Point mutations in a minibinder against a DUF4442 domain-containing protein

The target is a DUF4442 domain-containing protein from Pseudomonadota.

Target sequence: MSSFLAPYNRLRGIPFGRRLFSLGVGWRAPYFASIRPYVAEYRSGYAEVRIADRRAVRNHIGTVHAIALCNLAELCAGLVVDSLMPAQLRWIPQGMTVKYLRKASGTLTGKCHLDPSAVREGSVILPVQVFNAAGELVFEAAIDFYVSQRK

Starting binder sequence: GDEEIAALYVEVISAALKDVKKDKGLPDSVKDLDIPISDKEFIAFVQKVLDRKGIKISAVDFLKLSKDALENLANQ

A model of the two together, with the target as the first chain:
Amino acid sequence: MSSFLAPYNRLRGIPFGRRLFSLGVGWRAPYFASIRPYVAEYRSGYAEVRIADRRAVRNHIGTVHAIALCNLAELCAGLVVDSLMPAQLRWIPQGMTVKYLRKASGTLTGKCHLDPSAVREGSVILPVQVFNAAGELVFEAAIDFYVSQRK
Amino acid sequence: GDEEIAALYVEVISAALKDVKKDKGLPDSVKDLDIPISDKEFIAFVQKVLDRKGIKISAVDFLKLSKDALENLANQ
């Protein structure tokens, strides 16, 4: 059973429930809190996460740090893969390849989609795209998860 | 227990939502999903309501307790 999707569905209908869920992600996984994610949409096979352009996530040039973008992508993909795993399967990240396509500034939105039919044992690749407020693609990642049977 | 905490959450958050709308000049009809508010601002408004009600707990601890209670009740 999903560790994240069921709680999200329970909270999203309550006043400020999505924000409460998003704070909960950071409380459970502190490194994700460093980007202060807001999980704007989350359902089986899809996640959309926003982060604000804050000093704490910027590089020395004033754009959003490459590693903060990787953090955002991993959170998006982790939410999606978790939403699709049946009880008998588990997953663990085993790789990530990324492309930095445009300077990243302003509010950034990470989006990840995976068709449920793609879930199988072995390597499952989750694509993540990150967009700026103008809708321009600034970053993309392919996150490799190893899926196996639970003991 | 969980029901009392969940009821308090709704009371506190409803008050915080009103405070946010007043602060940002938004009409009462605006939904929480449409309000541009940061985590820091949200926590600060919740803390102001808790202080106003004489509830001696940090907003972060209150929100953690509330999340647990709301999730527990939703599982039933």

All structures and binding outcomes described here are computed predictions rather than measurements.

(1) S38V replaces a binder loop serine that only grazes target R19. The mutation leaves predicted affinity about level with that of the reference, meaning the best design so far, here the starting binder. The valine makes no steady contact with the target, which suggests that the serine hydroxyl contributes little. S38 is retained.

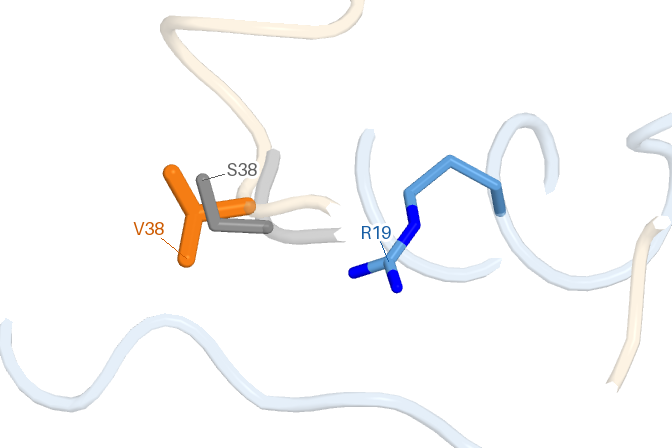
The S38V site with target R19, showing the old side chain in gray, the new one in orange and the target residue in blue. The close-ups each come from a single predicted structure, whose polar contacts are dashed; the text goes by what most predictions agree on, which may be fewer bonds.

(2) Y9W enlarges a tyrosine in the binder's first helix that rests on target I14 and L20 and hydrogen-bonds to the backbone of target P15. The binder with Y9W is predicted to be a far weaker hit than the reference, and Y9 stays. No reliable bound arrangement emerges, so the new contacts are unknown. Tryptophan lacks the hydroxyl and has a broader ring system, so it may both lose the hydrogen bond and crowd the site.

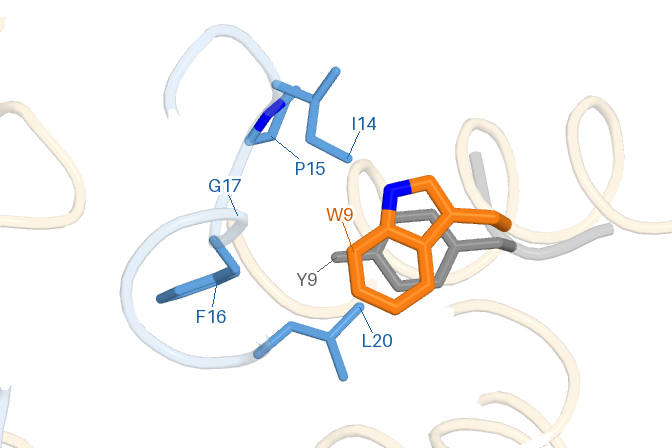
The Y9W site with target I14, P15, F16, G17 and L20.

(3) K64F, in the binder's third helix, replaces a lysine that lies against target W27. The mutation leaves the design a much weaker binder in the prediction and is set aside. The mutant cannot be placed on the target with confidence. One possible reason is that a flexible lysine can lay its carbon chain along the indole with its charge in water, whereas a rigid phenyl ring does not fit the same space.

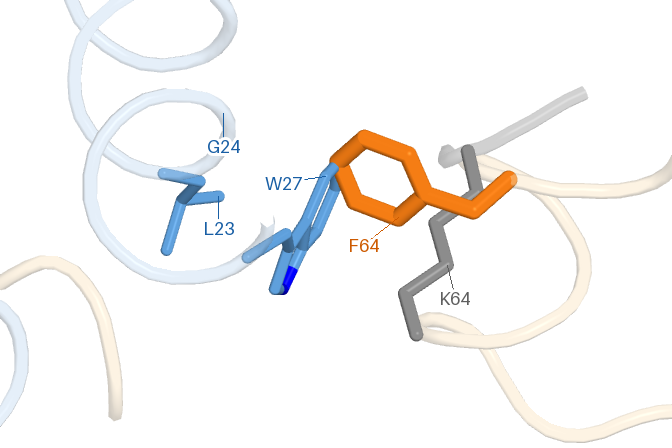
K64F overlaid on the reference pose, with target L23, G24 and W27.

(4) L33Y changes a binder loop leucine that contacts target R18. Carrying L33Y, the binder forms a predicted interaction far stronger than that of the reference, and this mutant becomes the new reference. The tyrosine meets the same arginine, so the gain does not come with a new partner. A flat aromatic ring can stack against a guanidinium group and interact favorably with its charge, which probably suits this site better than an aliphatic side chain does.

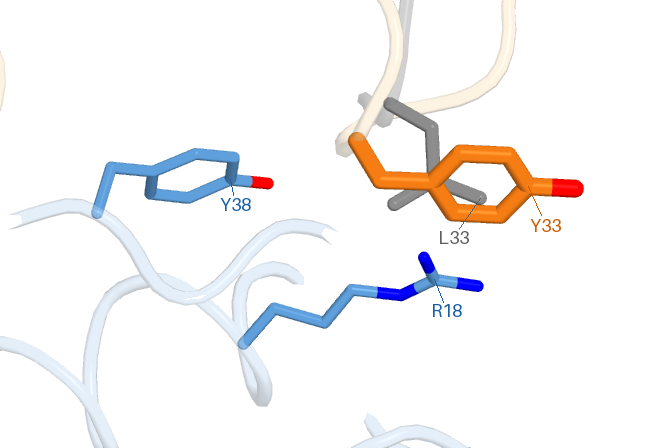
The L33Y site with target R18 and target Y38.

(5) I43F alters a residue in the binder's second helix that makes only glancing contact with target L23. In this mutant, the modelled interaction is preserved at about the same strength. The phenylalanine now settles against that leucine, while binder K67 loses a contact with target L11. The two changes may offset each other, or both may be minor, and the reference keeps I43.

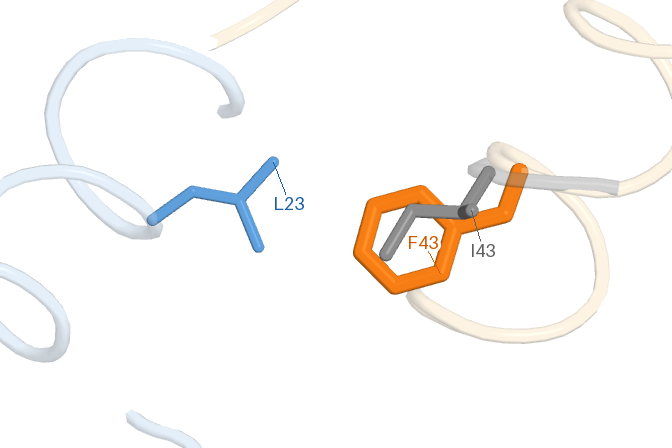
The I43F site with target L23.

(6) I13A trims an isoleucine in the binder's first helix that sits against target P15 and F16. The mutation raises predicted affinity and is carried forward alongside L33Y. Alanine touches only the proline, but binder V10 now reaches target I14 and binder V20 reaches target F16. Elsewhere, binder L63 and K67 lose contact with target W27 and L11, respectively, and binder N75 loses a hydrogen bond to target R10. The smaller side chain plausibly lets the first helix seat more closely, outweighing those losses.

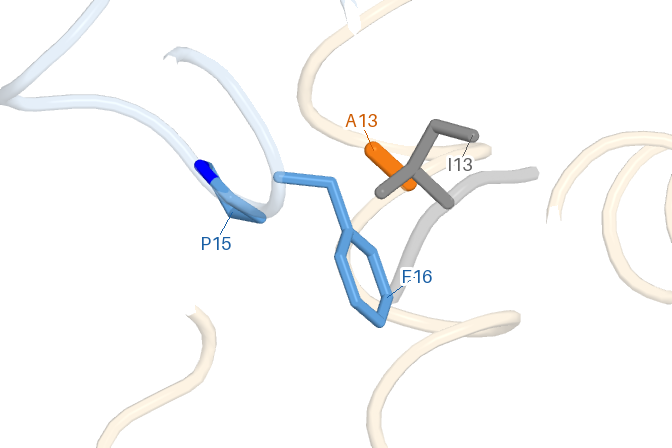
The I13A site with target P15 and F16.

(7) K67F replaces a lysine in the binder's third helix that stretches across target L20, G24 and W27. The binder with K67F is a stronger predicted hit than the reference and takes its place. The ring keeps those partners and adds target L11, F21 and R28. Binder D68 also gains a salt bridge to target R28, while binder I37 and A74 pick up target F16 and A6, respectively. This largely nonpolar patch probably prefers a hydrophobic side chain to a charged one that is costly to bury.

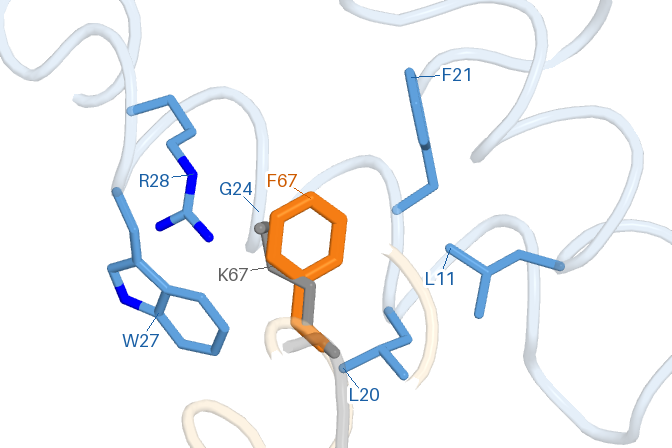
The K67F site with target L11, L20, F21, G24, W27 and R28.

(8) E3W changes a glutamate near the start of the binder's first helix that has no lasting contact with the target. The mutation leaves the design about as good a binder by prediction, and it is not adopted. Tryptophan likewise finds no steady partner, although binder L70 gains a contact with target R10. Position 3 appears to lie outside the interface, where a larger side chain has little to offer.

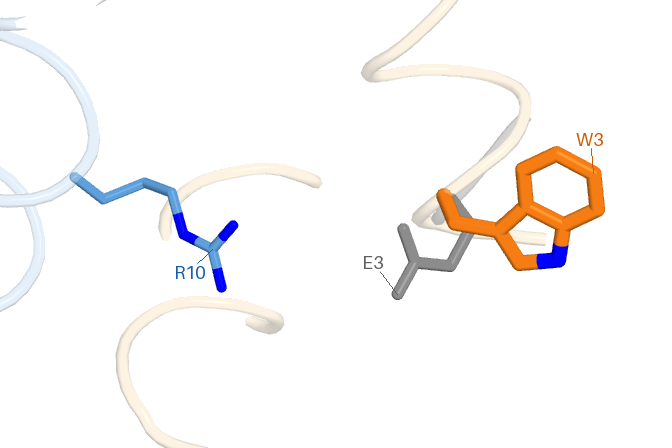
The E3W mutation, shown with target R10.

(9) Y33H exchanges the binder loop tyrosine lying against target R18 for a smaller ring. Carrying Y33H, the binder forms a computed interaction that roughly matches that of the reference, which keeps Y33. Histidine maintains the contact with the arginine. Since both rings serve similarly and leucine fares much worse than tyrosine, the useful feature is probably a flat, somewhat polar aromatic group rather than the tyrosine hydroxyl in particular.

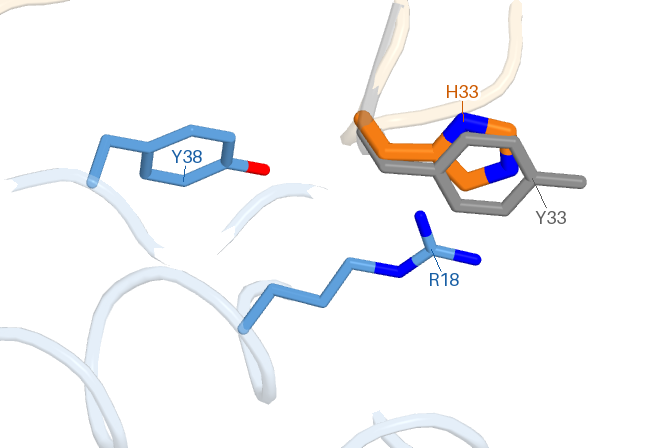
The Y33H site with target R18 and target Y38.

(10) L17M substitutes a leucine in the binder's first helix that leans on target F16. In this mutant, the predicted strength of the interaction is essentially maintained. Methionine touches both target P15 and F16, and binder V10 and I35 gain contacts with the proline and the phenylalanine, respectively. This target loop may already be covered well enough that further packing adds little. L17 remains.

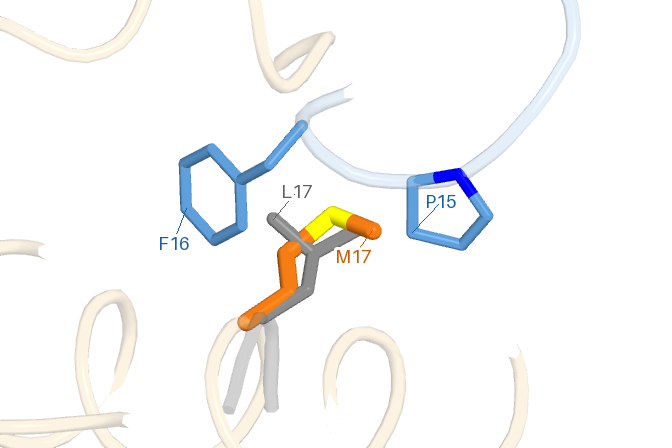
The L17M site with target P15 and F16.

(11) I37M changes a binder loop residue that contacts target F16 and hydrogen-bonds through its backbone to target R19. The mutation keeps predicted affinity about the same and is not carried forward. Methionine preserves both interactions and also lies along the arginine. A backbone hydrogen bond requires no particular side chain, which may explain why this conservative exchange matters so little.

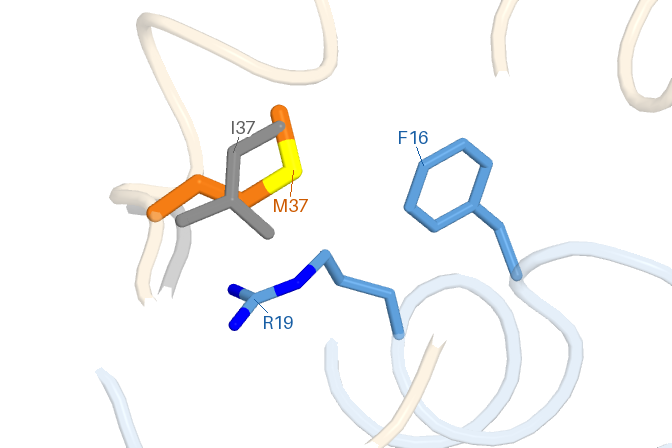
The I37M site with target F16 and R19.

(12) L70F enlarges a leucine in the binder's third helix that nestles against target L11 and I14. The binder with L70F is predicted to be a hit comparable to the reference, so L70 stays. Phenylalanine holds both contacts and extends to target R10 and L20. The site seems to have room for a ring, but leucine probably supplies most of the useful hydrophobic burial already.

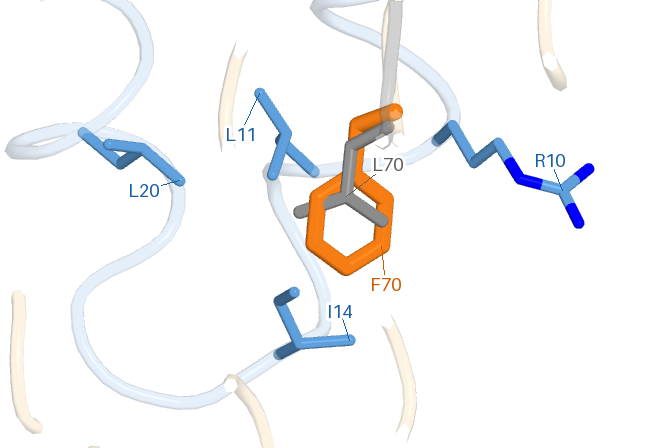
The L70F site with target R10, L11, I14 and L20.

(13) I37E puts an acidic side chain in place of the binder isoleucine that touches target F16 and whose backbone bonds to target R19. The mutation leaves the design a far weaker predicted binder, and I37 is kept. The complex has no dependable geometry from which to read contacts. Although an arginine is nearby, the carboxylate may be forced against the nonpolar phenylalanine, or may disturb a loop already flanked by binder D32 and D39.

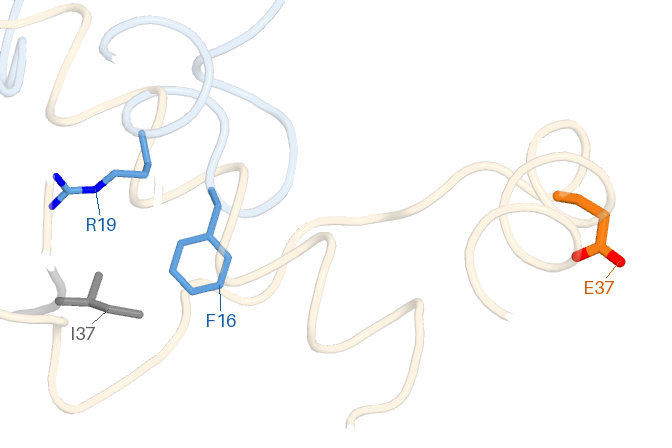
I37E overlaid on the reference pose, with target F16 and R19.

(14) F67L shrinks the binder phenylalanine that spans target L11, L20, F21, G24, W27 and R28. Carrying F67L, the binder is expected to interact with the target about as strongly as the reference does. Leucine reaches only target L20 and W27, and binder I37 loses its contact with target F16. The earlier benefit of replacing lysine therefore seems to come more from an uncharged, hydrophobic side chain than from the wider reach of the ring. The reference retains F67.

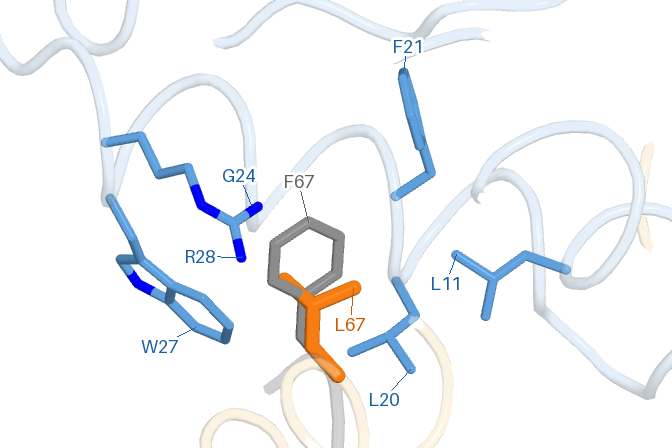
The F67L site with target L11, L20, F21, G24, W27 and R28.

(15) I37L moves the branch point of the binder loop residue that rests on target F16 and makes a backbone hydrogen bond to target R19. In this mutant, the modelled interaction holds at a similar strength, and the reference is unchanged. Leucine keeps both contacts and adds packing against the arginine, as methionine does. The exact shape of a nonpolar side chain appears unimportant here.

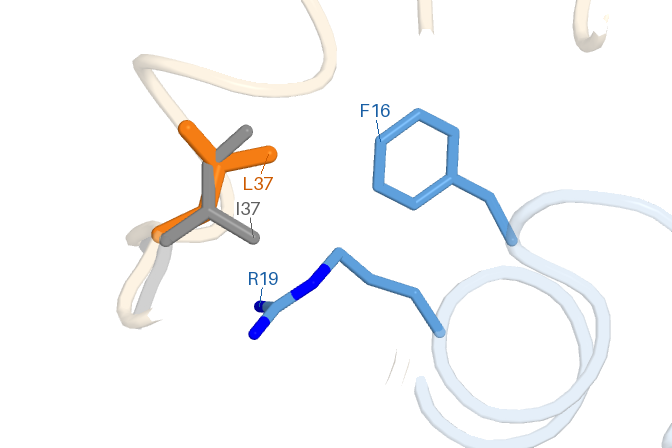
The I37L site with target F16 and R19.

(16) I37S replaces the same binder isoleucine, next to target F16 and R19, with a small polar residue. The mutation has little effect on predicted affinity and is not adopted. Serine gives up the phenylalanine contact, keeps the backbone hydrogen bond and forms a further hydrogen bond to the arginine. Hydrophobic packing thus appears dispensable at this position, which points to the charge of glutamate as the likelier problem in I37E.

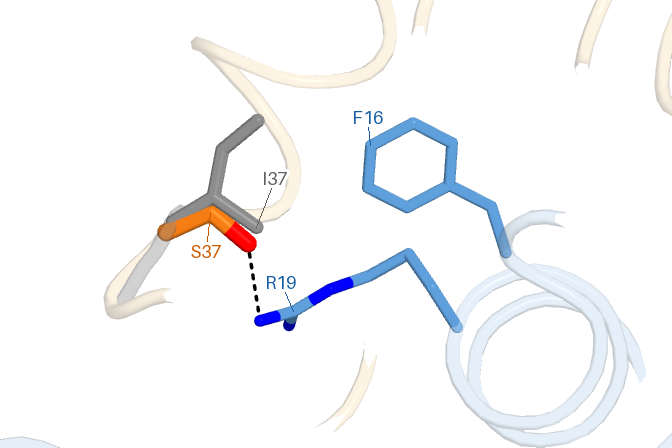
The I37S site with target F16 and R19.

(17) S38Y introduces a large ring in place of the binder loop serine that brushes target R19. The binder with S38Y is a predicted hit on a par with the reference, and S38 stays. The tyrosine makes only marginal contact with target A52. Together with S38V, this suggests a peripheral position where side-chain size counts for little.

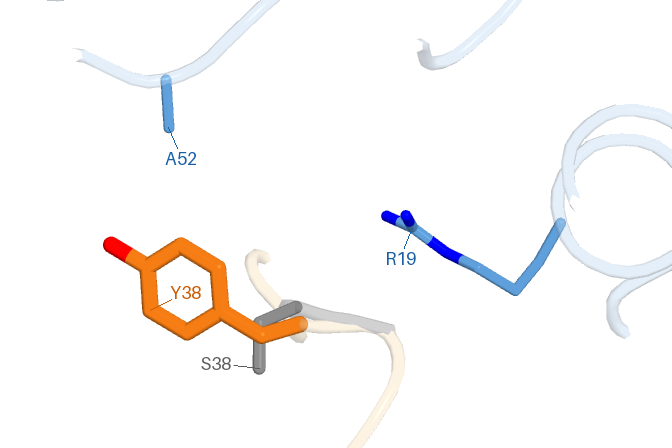
The binder's S38Y site with target R19 and A52.

(18) L73K replaces a leucine near the end of the binder's third helix that contacts target R10. The mutation leaves the design an about equally good binder in the prediction, and L73 is retained. Lysine still lies against the arginine, now bringing two positive charges close together. Both side chains are long and flexible, so their charged tips may stay hydrated enough to soften the repulsion.

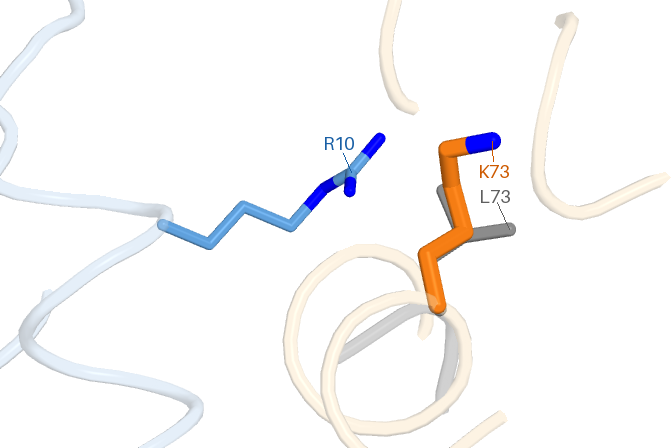
The L73K site with target R10.

The best design overall carries L33Y, I13A and K67F. It is predicted to bind far better than the starting design, and its interface is modelled with confidence.

Final binder sequence: GDEEIAALYVEVASAALKDVKKDKGLPDSVKDYDIPISDKEFIAFVQKVLDRKGIKISAVDFLKLSFDALENLANQ

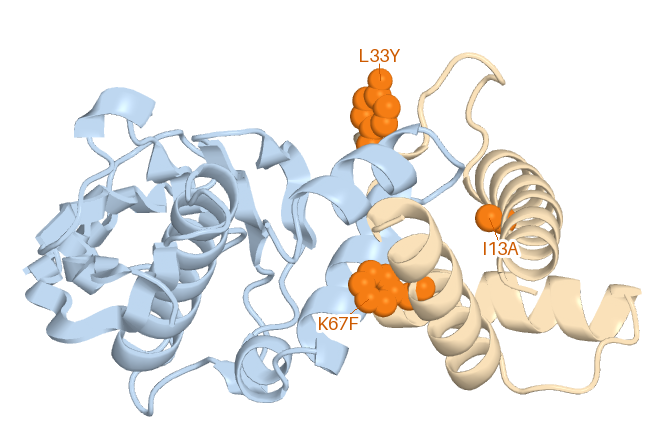
The whole final complex, with the target in pale blue, the binder in pale orange and the side chains that differ from the start as orange spheres.

The predictions favor a binder that covers the target's I14–F16 loop and the nonpolar face of the adjoining helix while engaging the surrounding arginines. At the loop, they favor tyrosine at binder position 9, which in the final design hydrogen-bonds to the backbone of target P15 and F16, and a small residue such as alanine at position 13. Binder L17, V20, D32 and F42 gather around target F16. Against the helix, binder position 67 is best hydrophobic, with phenylalanine and leucine serving similarly, and either also suits position 70.

Among the arginines, target R18 is best met by an aromatic ring, tyrosine or histidine, at binder position 33. Target R19 is held by the backbone of binder residue 37, where isoleucine, leucine, methionine and serine are all accepted, and by a salt bridge from binder D39. Target R28 pairs with binder D68 and E71, although no mutant tests these salt bridges directly.

The substitutions to avoid on the binder are tryptophan at 9, phenylalanine in place of lysine at 64, and glutamate at 37. Extra bulk at binder positions 3, 38, 43 and 70 brings no clear predicted benefit. Overall, the predictions favor matching each side chain's size and charge to its site over simply touching more of the target.